Student: A phenylalanine sits on a loop of our target, the tRNA threonylcarbamoyladenosine biosynthesis protein TsaE. What does the surface around it want from a 66-residue minibinder?

The target is: MKKNIFTKKSNIENIEEIASFLCDTLKNGDLIIMKGNLGFGKTTFVRIFAKLLKSDDIVSSPSFTLINEYDIILKNEETILRHVDLYRLSSEDELNNIGFKDKIKERGITMIEWGDKFESYFDKPYYELEIEMLENEEKSRLYRINLIQ

The starting binder is: MKVTLEELREFAKKFKKFLLYLRDEDGILIPIMDRKGELVNPEKFSDELIKEAYEDLKEILKEQKQ

Backbone model:
């Protein structure tokens, strides 16, 4: 069951309201699947989000490494933002081979780019962050946060 | 130019906060380096995997200096 719990139109570089909602909502062990085509601002979102959560780490796409981890503060607690990119994976078997289900349940919050390639793989509940381009508004995006349960 | 396991191990120590995964000769995705820069089960790495890991880390380091 998909339930929309937040919707906001915003500039791609100005996501404080969306980030604040996520900070209030997320806890250790939570998973966010990021949806949006190439160029919609998924990695840019993670970079700004990590900075708002007090990270001093350099955020870059984990396409090459698979998993990058950033030190963050969530609700006054030091924890980890696990930033994942599944673009180069081709099957759920590969995820199983590396123990990915156990990895995303560890302490911290996990944000996954291209995770919608494997939606049936992830245990519910989890969150979905949709980033949608708006016609004729190059720098504006529509952000939807959905609870999948 | 051949890269030794010890050269990879020393180089990997410069990296923190990401996990490196590579495909072995059978195409199977395996962990190479943990978030502290420690190699994962490095006794099983082939010479080609060691070279590939070293080249990937070198490229990542170049990107971080930009």
């Amino acid at each position: 069951m998909k339930k929309n719990i937040f919707t906001k139109k915003s500039n791609i570089e100005n996501i404080e309201e969306i980030a604040s909602f996520l900070c209030d909502t997320l806890k250790n062990g939570d998973l966010i699947i990021m949806k949006g085509n190439l160029g919609f601002g998924k990695t840019t979102f993670v970079r700004i989000f990590a900075k708002l959560l007090k990270s001093d780490d350099i955020v870059s796409s984990p396409s090459f490494t698979l998993i990058n981890e950033y030190d963050i503060i969530l609700k006054n607690e030091e924890t980890i933002l696990r930033h994942v990119d599944l673009y180069r994976l081709s099957s759920e078997d590969e995820l199983n081979n590396i123990g990915f289900k156990d990895k995303i349940k560890e302490r911290g919050i996990t944000m996954i780019e291209w995770g919608d390639k494997f939606e049936s793989y992830f245990d519910k509940p989890y969150y979905e962050l949709e980033i949608e381009m708006l016609e004729n508004e190059e720098k504006s995006r529509l952000y939807r946060i959905n609870l999948i349960q | 130019m051949k890269v030794t396991l010890e050269e990879l191990r020393e180089f990997a120590k410069k990296f923190k906060k990401f996990l490196l995964y590579l495909r072995d000769e059978d195409g199977i995705l395996i962990p190479i380096m943990d978030r502290k820069g420690e190699l994962v089960n490095p006794e099983k790495f082939s010479d080609e995997l060691i070279k590939e890991a070293y080249e990937d880390l070198k490229e990542i380091l170049k990107e971080q200096k930009q």

Tutor: We can compare each variant with the incumbent, the best design so far. All structures and binding outcomes here come from computational prediction, not measurement.

Student: Could Phe18→Gln, in the binder's first strand, boost its predicted affinity?

Tutor: The starting binder cannot be placed reliably on the target, so Phe18 has no contacts to describe. Yes, the mutation is predicted to boost binding greatly, and this variant becomes the incumbent. Gln18 only grazes the target's Thr65, Ile67 and Asn68, which does not explain so large a gain. Perhaps losing the bulky ring lets the strand settle against the target.

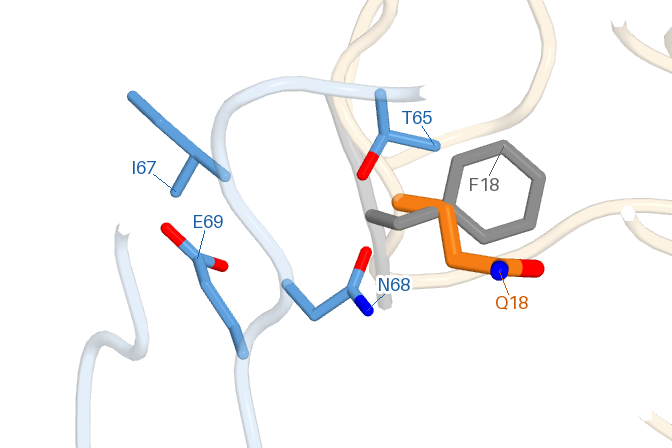
Phe18→Gln near target Thr65, Ile67, Asn68 and Glu69, with the old side chain gray, the new one orange and target residues blue. Dashes in these pictures mark polar contacts in a single prediction; the description keeps to bonds found in a majority of the models.

Student: I need a binder at least as good as the incumbent. Does Arg35→Lys clear that bar?

Tutor: Arg35, on a binder loop, forms a salt bridge with the target's Glu69. No, the variant is predicted to fall far short, and it has no dependable placement. Lysine keeps the positive charge, so arginine's longer reach or its broad, hydrogen-bonding guanidinium group may be what matters.

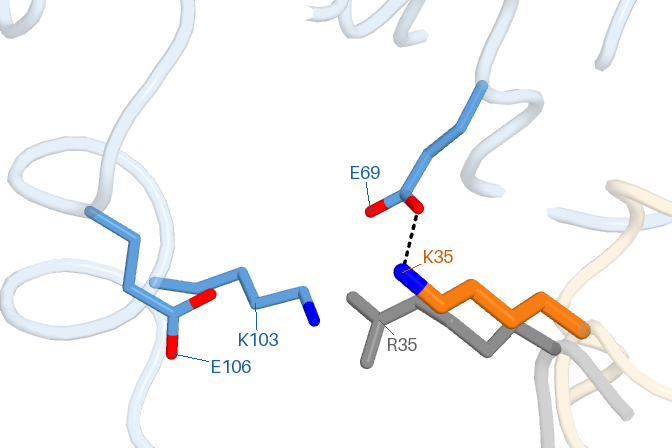
Arg35→Lys with target Glu69, Lys103 and Glu106.

Student: Should I prioritize Leu19→Thr when choosing which binders to make?

Tutor: Leu19, in the binder's first strand, makes a backbone hydrogen bond with the target's Ile67 and rests against both that residue and Glu69. No, deprioritize it; predicted binding falls sharply, and the docking becomes uncertain. Threonine generally suits strands, but it is shorter and more polar, so it probably cannot replace leucine's packing.

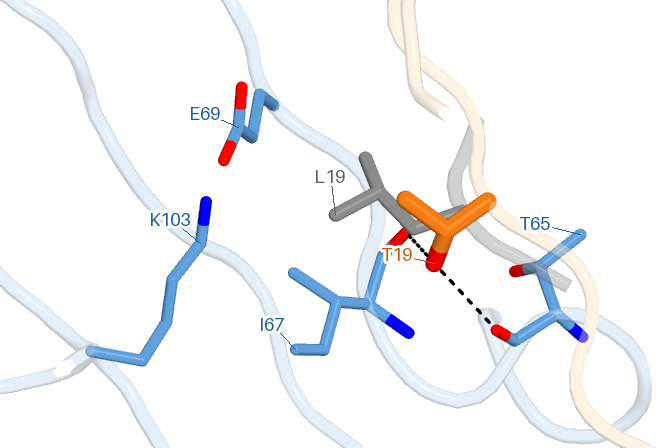
Leu19→Thr with target Thr65, Ile67, Glu69 and Lys103.

Student: Would you expect Lys17→Arg, Leu19→Val and Leu29→Glu together to help the binder engage?

Tutor: The binder's loop residue Lys17 forms salt bridges with target Asp57 and Asp71, and meets Glu69 through packing and a backbone hydrogen bond. Leu19 lies on target Ile67 and Glu69, while Leu29, in the binder's second strand, nestles against target Leu89, Glu94 and Ile98. No, they are expected to hinder engagement badly. No trustworthy complex emerges. A carboxylate could be unwelcome in that greasy patch beside Glu94, but the three effects cannot be separated.

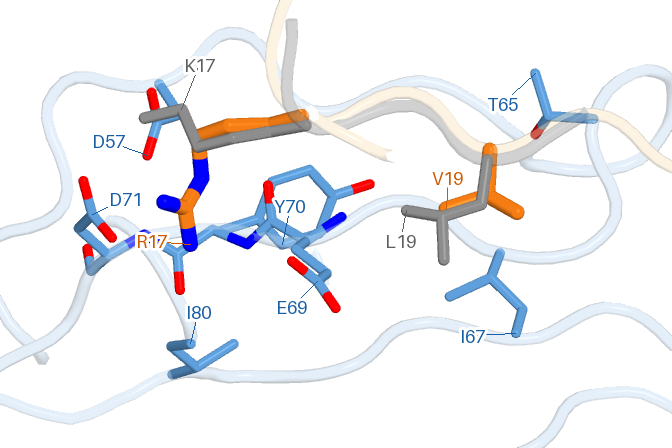
Lys17→Arg and Leu19→Val, laid onto the earlier design's pose, near target Asp57, Ile67, Glu69 and Asp71.

Student: Could Leu29→Trp boost modelled affinity?

Tutor: That is the leucine against target Leu89, Glu94 and Ile98. No, predicted binding stays about level, so the incumbent keeps leucine. Trp29 lies against target Arg88, Leu89 and Glu94 and hydrogen-bonds to Glu94, but leaves Ile98. Elsewhere, binder Arg35 gains a salt bridge with target Glu106. The site seems to accommodate a larger hydrophobic group, with gains and losses perhaps cancelling.

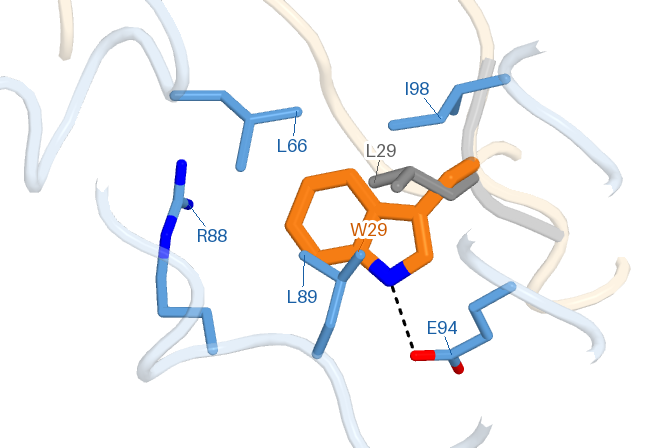
Leu29→Trp with target Leu66, Arg88, Leu89, Glu94 and Ile98.

Student: Is the Arg23→Ala variant at least as good as the incumbent?

Tutor: From the binder's first strand, Arg23 hydrogen-bonds to the backbone of target Arg88 and forms a salt bridge with target Glu94. No, in the prediction it falls far short. Ala23 makes no lasting contact with the target. A methyl group can supply neither interaction, so this end of the strand probably loses its anchor.

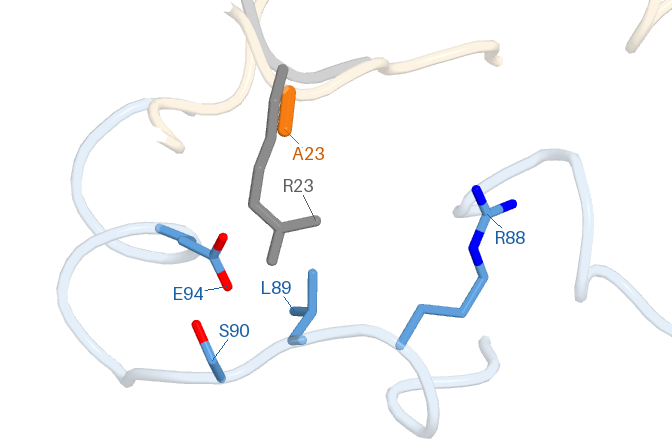
Arg23→Ala with target Arg88, Leu89, Ser90 and Glu94.

Student: Should Lys17→Phe be a priority?

Tutor: Lys17 pairs with the target's Asp57 and Asp71 while lying along Glu69. No, deprioritize it; computed binding drops steeply. Phe17 keeps the backbone bond to Glu69 and leans on Asp57 and Glu69, but the salt bridges are gone, and binder Leu29 loses touch with target Glu94. Packing is apparently a poor substitute for charge in this acidic spot.

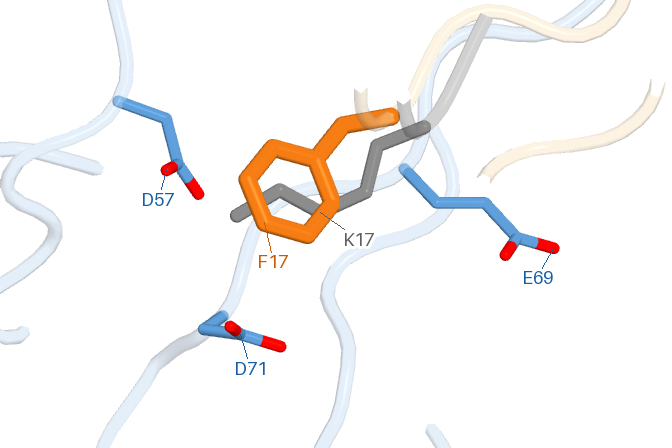
Lys17→Phe with target Asp57, Glu69 and Asp71.

Student: Would you expect Leu19→Lys to help engagement?

Tutor: Leu19 sits against target Ile67 and Glu69, its backbone bonded to Ile67. No, the mutation is expected to hinder engagement severely, and the binder finds no settled position. Although Glu69 might look like a partner for lysine, the position seems to need nonpolar bulk against Ile67.

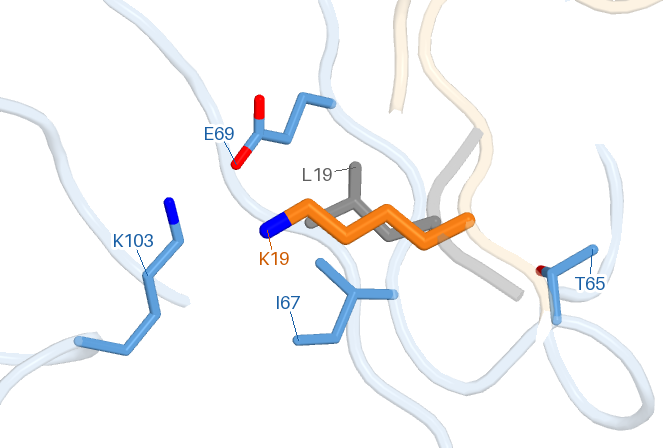
Leu19→Lys with target Thr65, Ile67, Glu69 and Lys103.

Student: Could Leu19→Ser, Leu61→Glu and Lys62→Glu together strengthen computed binding?

Tutor: Leu19 covers target Ile67 and Glu69, whereas Leu61 and Lys62, in the binder's second helix, have no persistent target contact. No, they are predicted to reduce binding greatly. Ser19 retains the backbone bond to Ile67 but loses the packing, and neither new glutamate engages the target. That loss fits the other results at position 19, though the helix mutations could also unsettle the binder's fold.

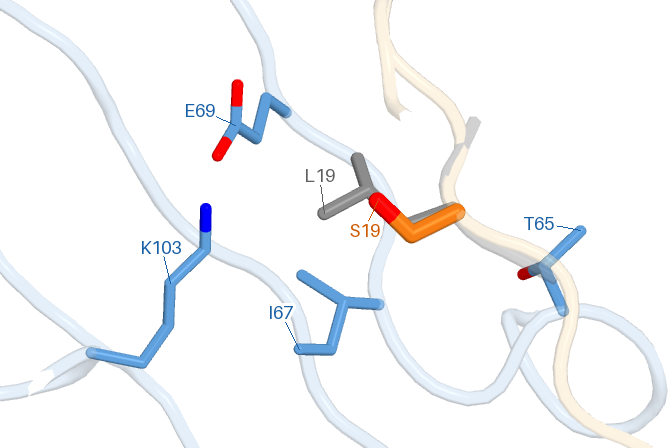
Leu19→Ser with target Thr65, Ile67, Glu69 and Lys103.

Student: Does Lys17→Arg alone clear the bar set by the incumbent?

Tutor: The lysine bridges target Asp57 and Asp71 and contacts Glu69. No, the variant is predicted to fall short. Arg17 keeps the Glu69 contacts and the Asp71 salt bridge but loses Asp57, while binder Arg35 gains a bridge to target Glu106. Keeping the charge may explain why the setback is milder than with phenylalanine, yet lysine seems to fit between the aspartates better.

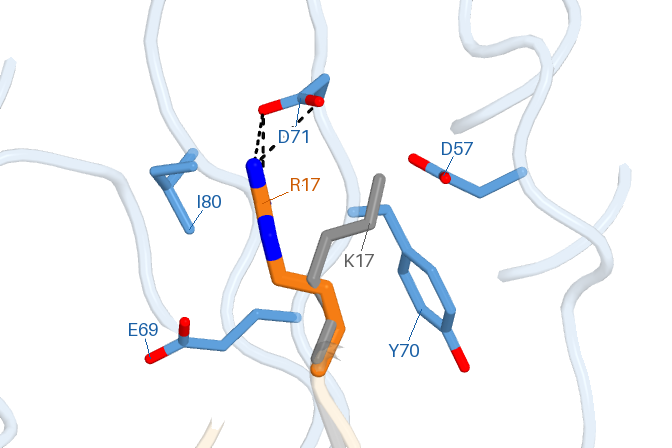
Lys17→Arg with target Asp57, Glu69, Tyr70, Asp71 and Ile80.

Student: Should I prioritize the variant with Ile28→Glu, Leu29→Ser and Glu63→His?

Tutor: In the binder's second strand, Ile28 brushes target Asn97, and Leu29 rests on target Leu89, Glu94 and Ile98. Glu63, in its second helix, skims target Ser61 and Phe64. No, deprioritize it; modelled binding falls a long way, leaving no reliable arrangement to inspect. Losing Leu29's hydrophobic contact is a plausible cause, but none of these mutations is tested alone.

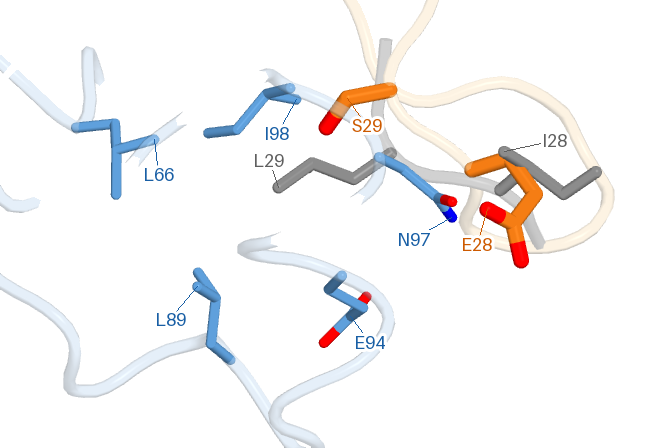
Leu29→Ser and Ile28→Glu, laid onto the earlier design's pose, near target Leu89, Glu94, Asn97 and Ile98.

Student: Would Lys17→Glu help the binder engage?

Tutor: This replaces the partner of target Asp57 and Asp71. No, it is expected to hinder engagement strongly. The complex is no longer well defined, presumably because a negative side chain turns attraction to those aspartates into repulsion, with the target's Glu69 also close.

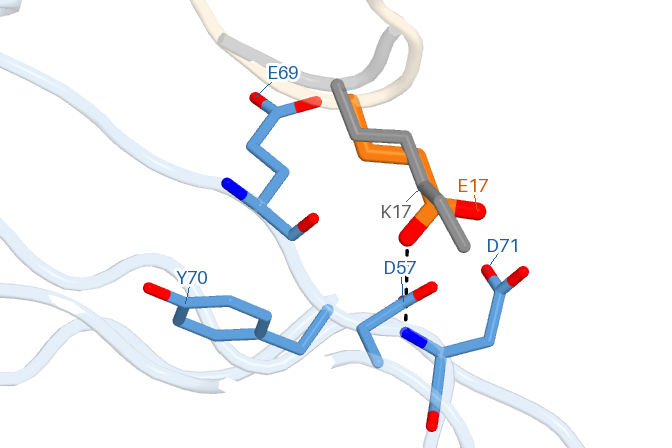
Lys17→Glu with target Asp57, Glu69, Tyr70 and Asp71.

Student: Could combining Lys17→Glu, Leu19→Ser and Arg23→Val boost predicted affinity?

Tutor: The original residues hold, respectively, the target's aspartate pair, its Ile67 and Glu69, and its Arg88 backbone and Glu94. No, computed binding drops drastically with this combination, and no credible docking remains. Lys17→Glu is already very damaging alone in the predictions, so this says little about what the other two contribute.

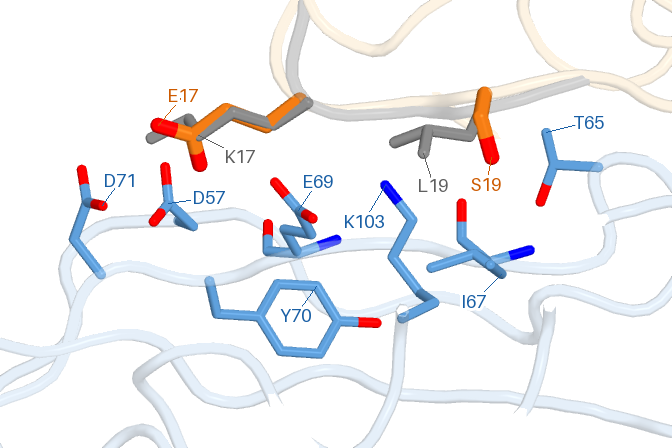
Lys17→Glu and Leu19→Ser, laid onto the earlier design's pose, near target Asp57, Ile67, Glu69 and Asp71.

Student: Does Arg35→Pro at least match the incumbent?

Tutor: Arg35 supplies a salt bridge to target Glu69. No, expected binding falls far below that bar, and the binder's position becomes unclear. Proline removes the charge and may distort the loop. Since lysine also fares badly, losing the guanidinium group is the simplest shared explanation.

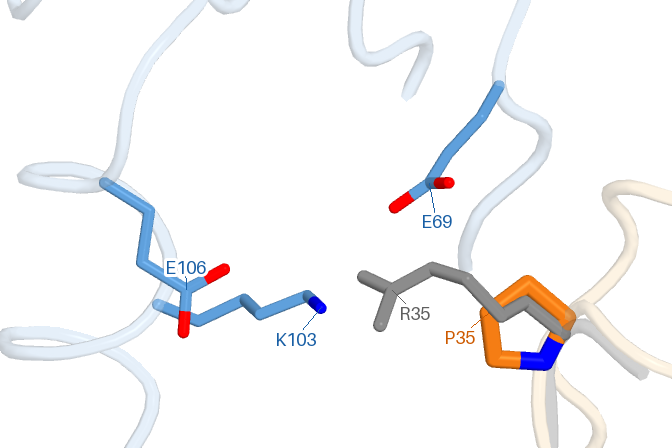
Arg35→Pro with target Glu69, Lys103 and Glu106.

Student: Should I prioritize Lys51→Gln, Asp56→Glu and Glu59→Lys together?

Tutor: All lie in the binder's second helix. Lys51 has no stable target contact, Asp56 lightly touches the target's loop phenylalanine, Phe64, and Glu59 rests against it. Yes, prioritize this variant; predicted binding rises, and all three mutations pass into the new incumbent. Gln51, Glu56 and Lys59 show the same contact pattern as their predecessors, so contacts do not explain the gain. Redistributed charge along the helix might help, but no single mutation can take the credit.

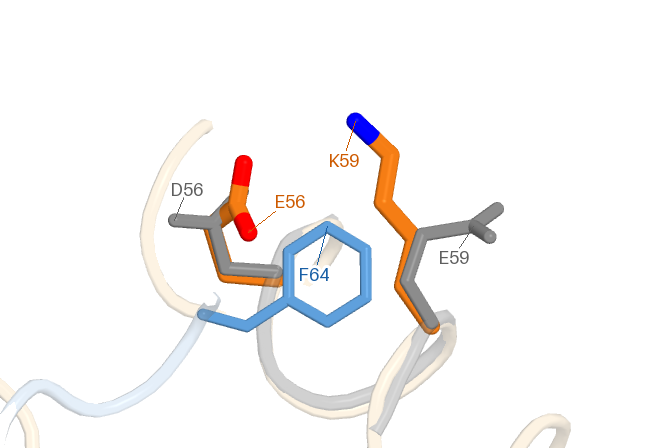
Glu59→Lys and Asp56→Glu with target Phe64.

Student: Would you expect Glu56→Thr to help engagement?

Tutor: The binder's Glu56 makes only glancing contact with target Phe64. Yes, it is predicted to help, and this variant becomes the incumbent. Thr56 also just skims the ring, so the reason is uncertain. A smaller, uncharged side chain may be an easier neighbour for an aromatic group.

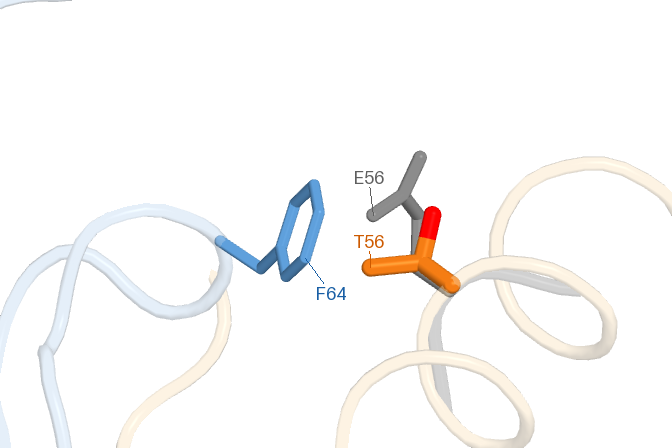
Glu56→Thr with target Phe64.

Student: Could Lys17→Gln boost this incumbent's modelled affinity?

Tutor: Lys17 still bridges target Asp57 and Asp71 and lies along Glu69. No, predicted binding falls greatly. Gln17 preserves the backbone bond and packing with Glu69 and hydrogen-bonds to Asp71, but a neutral amide apparently cannot stand in for the salt bridges.

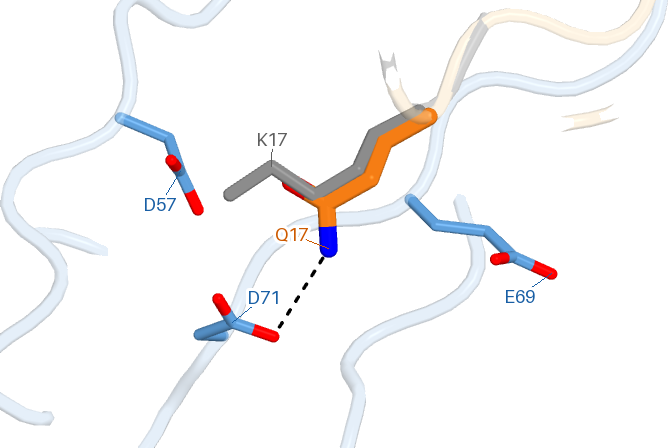
Lys17→Gln with target Asp57, Glu69 and Asp71.

Student: Which design comes out best overall?

Tutor: The one carrying Phe18→Gln, Lys51→Gln, Asp56→Thr (by way of glutamate) and Glu59→Lys. It is predicted to bind far better than the start, with a confidently modelled interface.

Its sequence is: MKVTLEELREFAKKFKKQLLYLRDEDGILIPIMDRKGELVNPEKFSDELIQEAYETLKKILKEQKQ

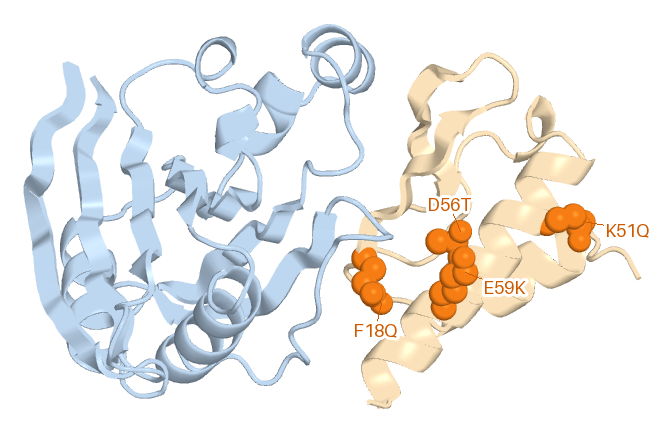
The final complex, with the target pale blue, the binder pale orange and side chains that differ from the start as orange spheres.

Student: So what does this target want from a binder?

Tutor: The predictions favor an extended binder segment whose residues 17, 19 and 21 pair backbone to backbone with target Glu69, Ile67 and Thr65. Along it, they favor Lys17 for the target's Asp57 and Asp71, Leu19 against its Ile67, and Arg23 for its Glu94 and Arg88 backbone. Binder Tyr21 lies against target Leu66 and Ile98, though no variant tests it. Glutamine is strongly preferred to phenylalanine at binder position 18.

Beyond that segment, they favor binder Arg35 for target Glu69, and a large hydrophobic residue at 29, leucine or tryptophan, against target Leu89. The binder's second helix meets target Phe64 through Lys59, Ile60 and Glu63, with threonine preferred to glutamate nearby at 56.

They argue against neutral or acidic residues at 17, polar or charged ones at 19, and trimming Arg23 to alanine. Even swapping lysine and arginine at 17 or 35 lowers predicted binding, so these sites appear to select for shape as well as charge.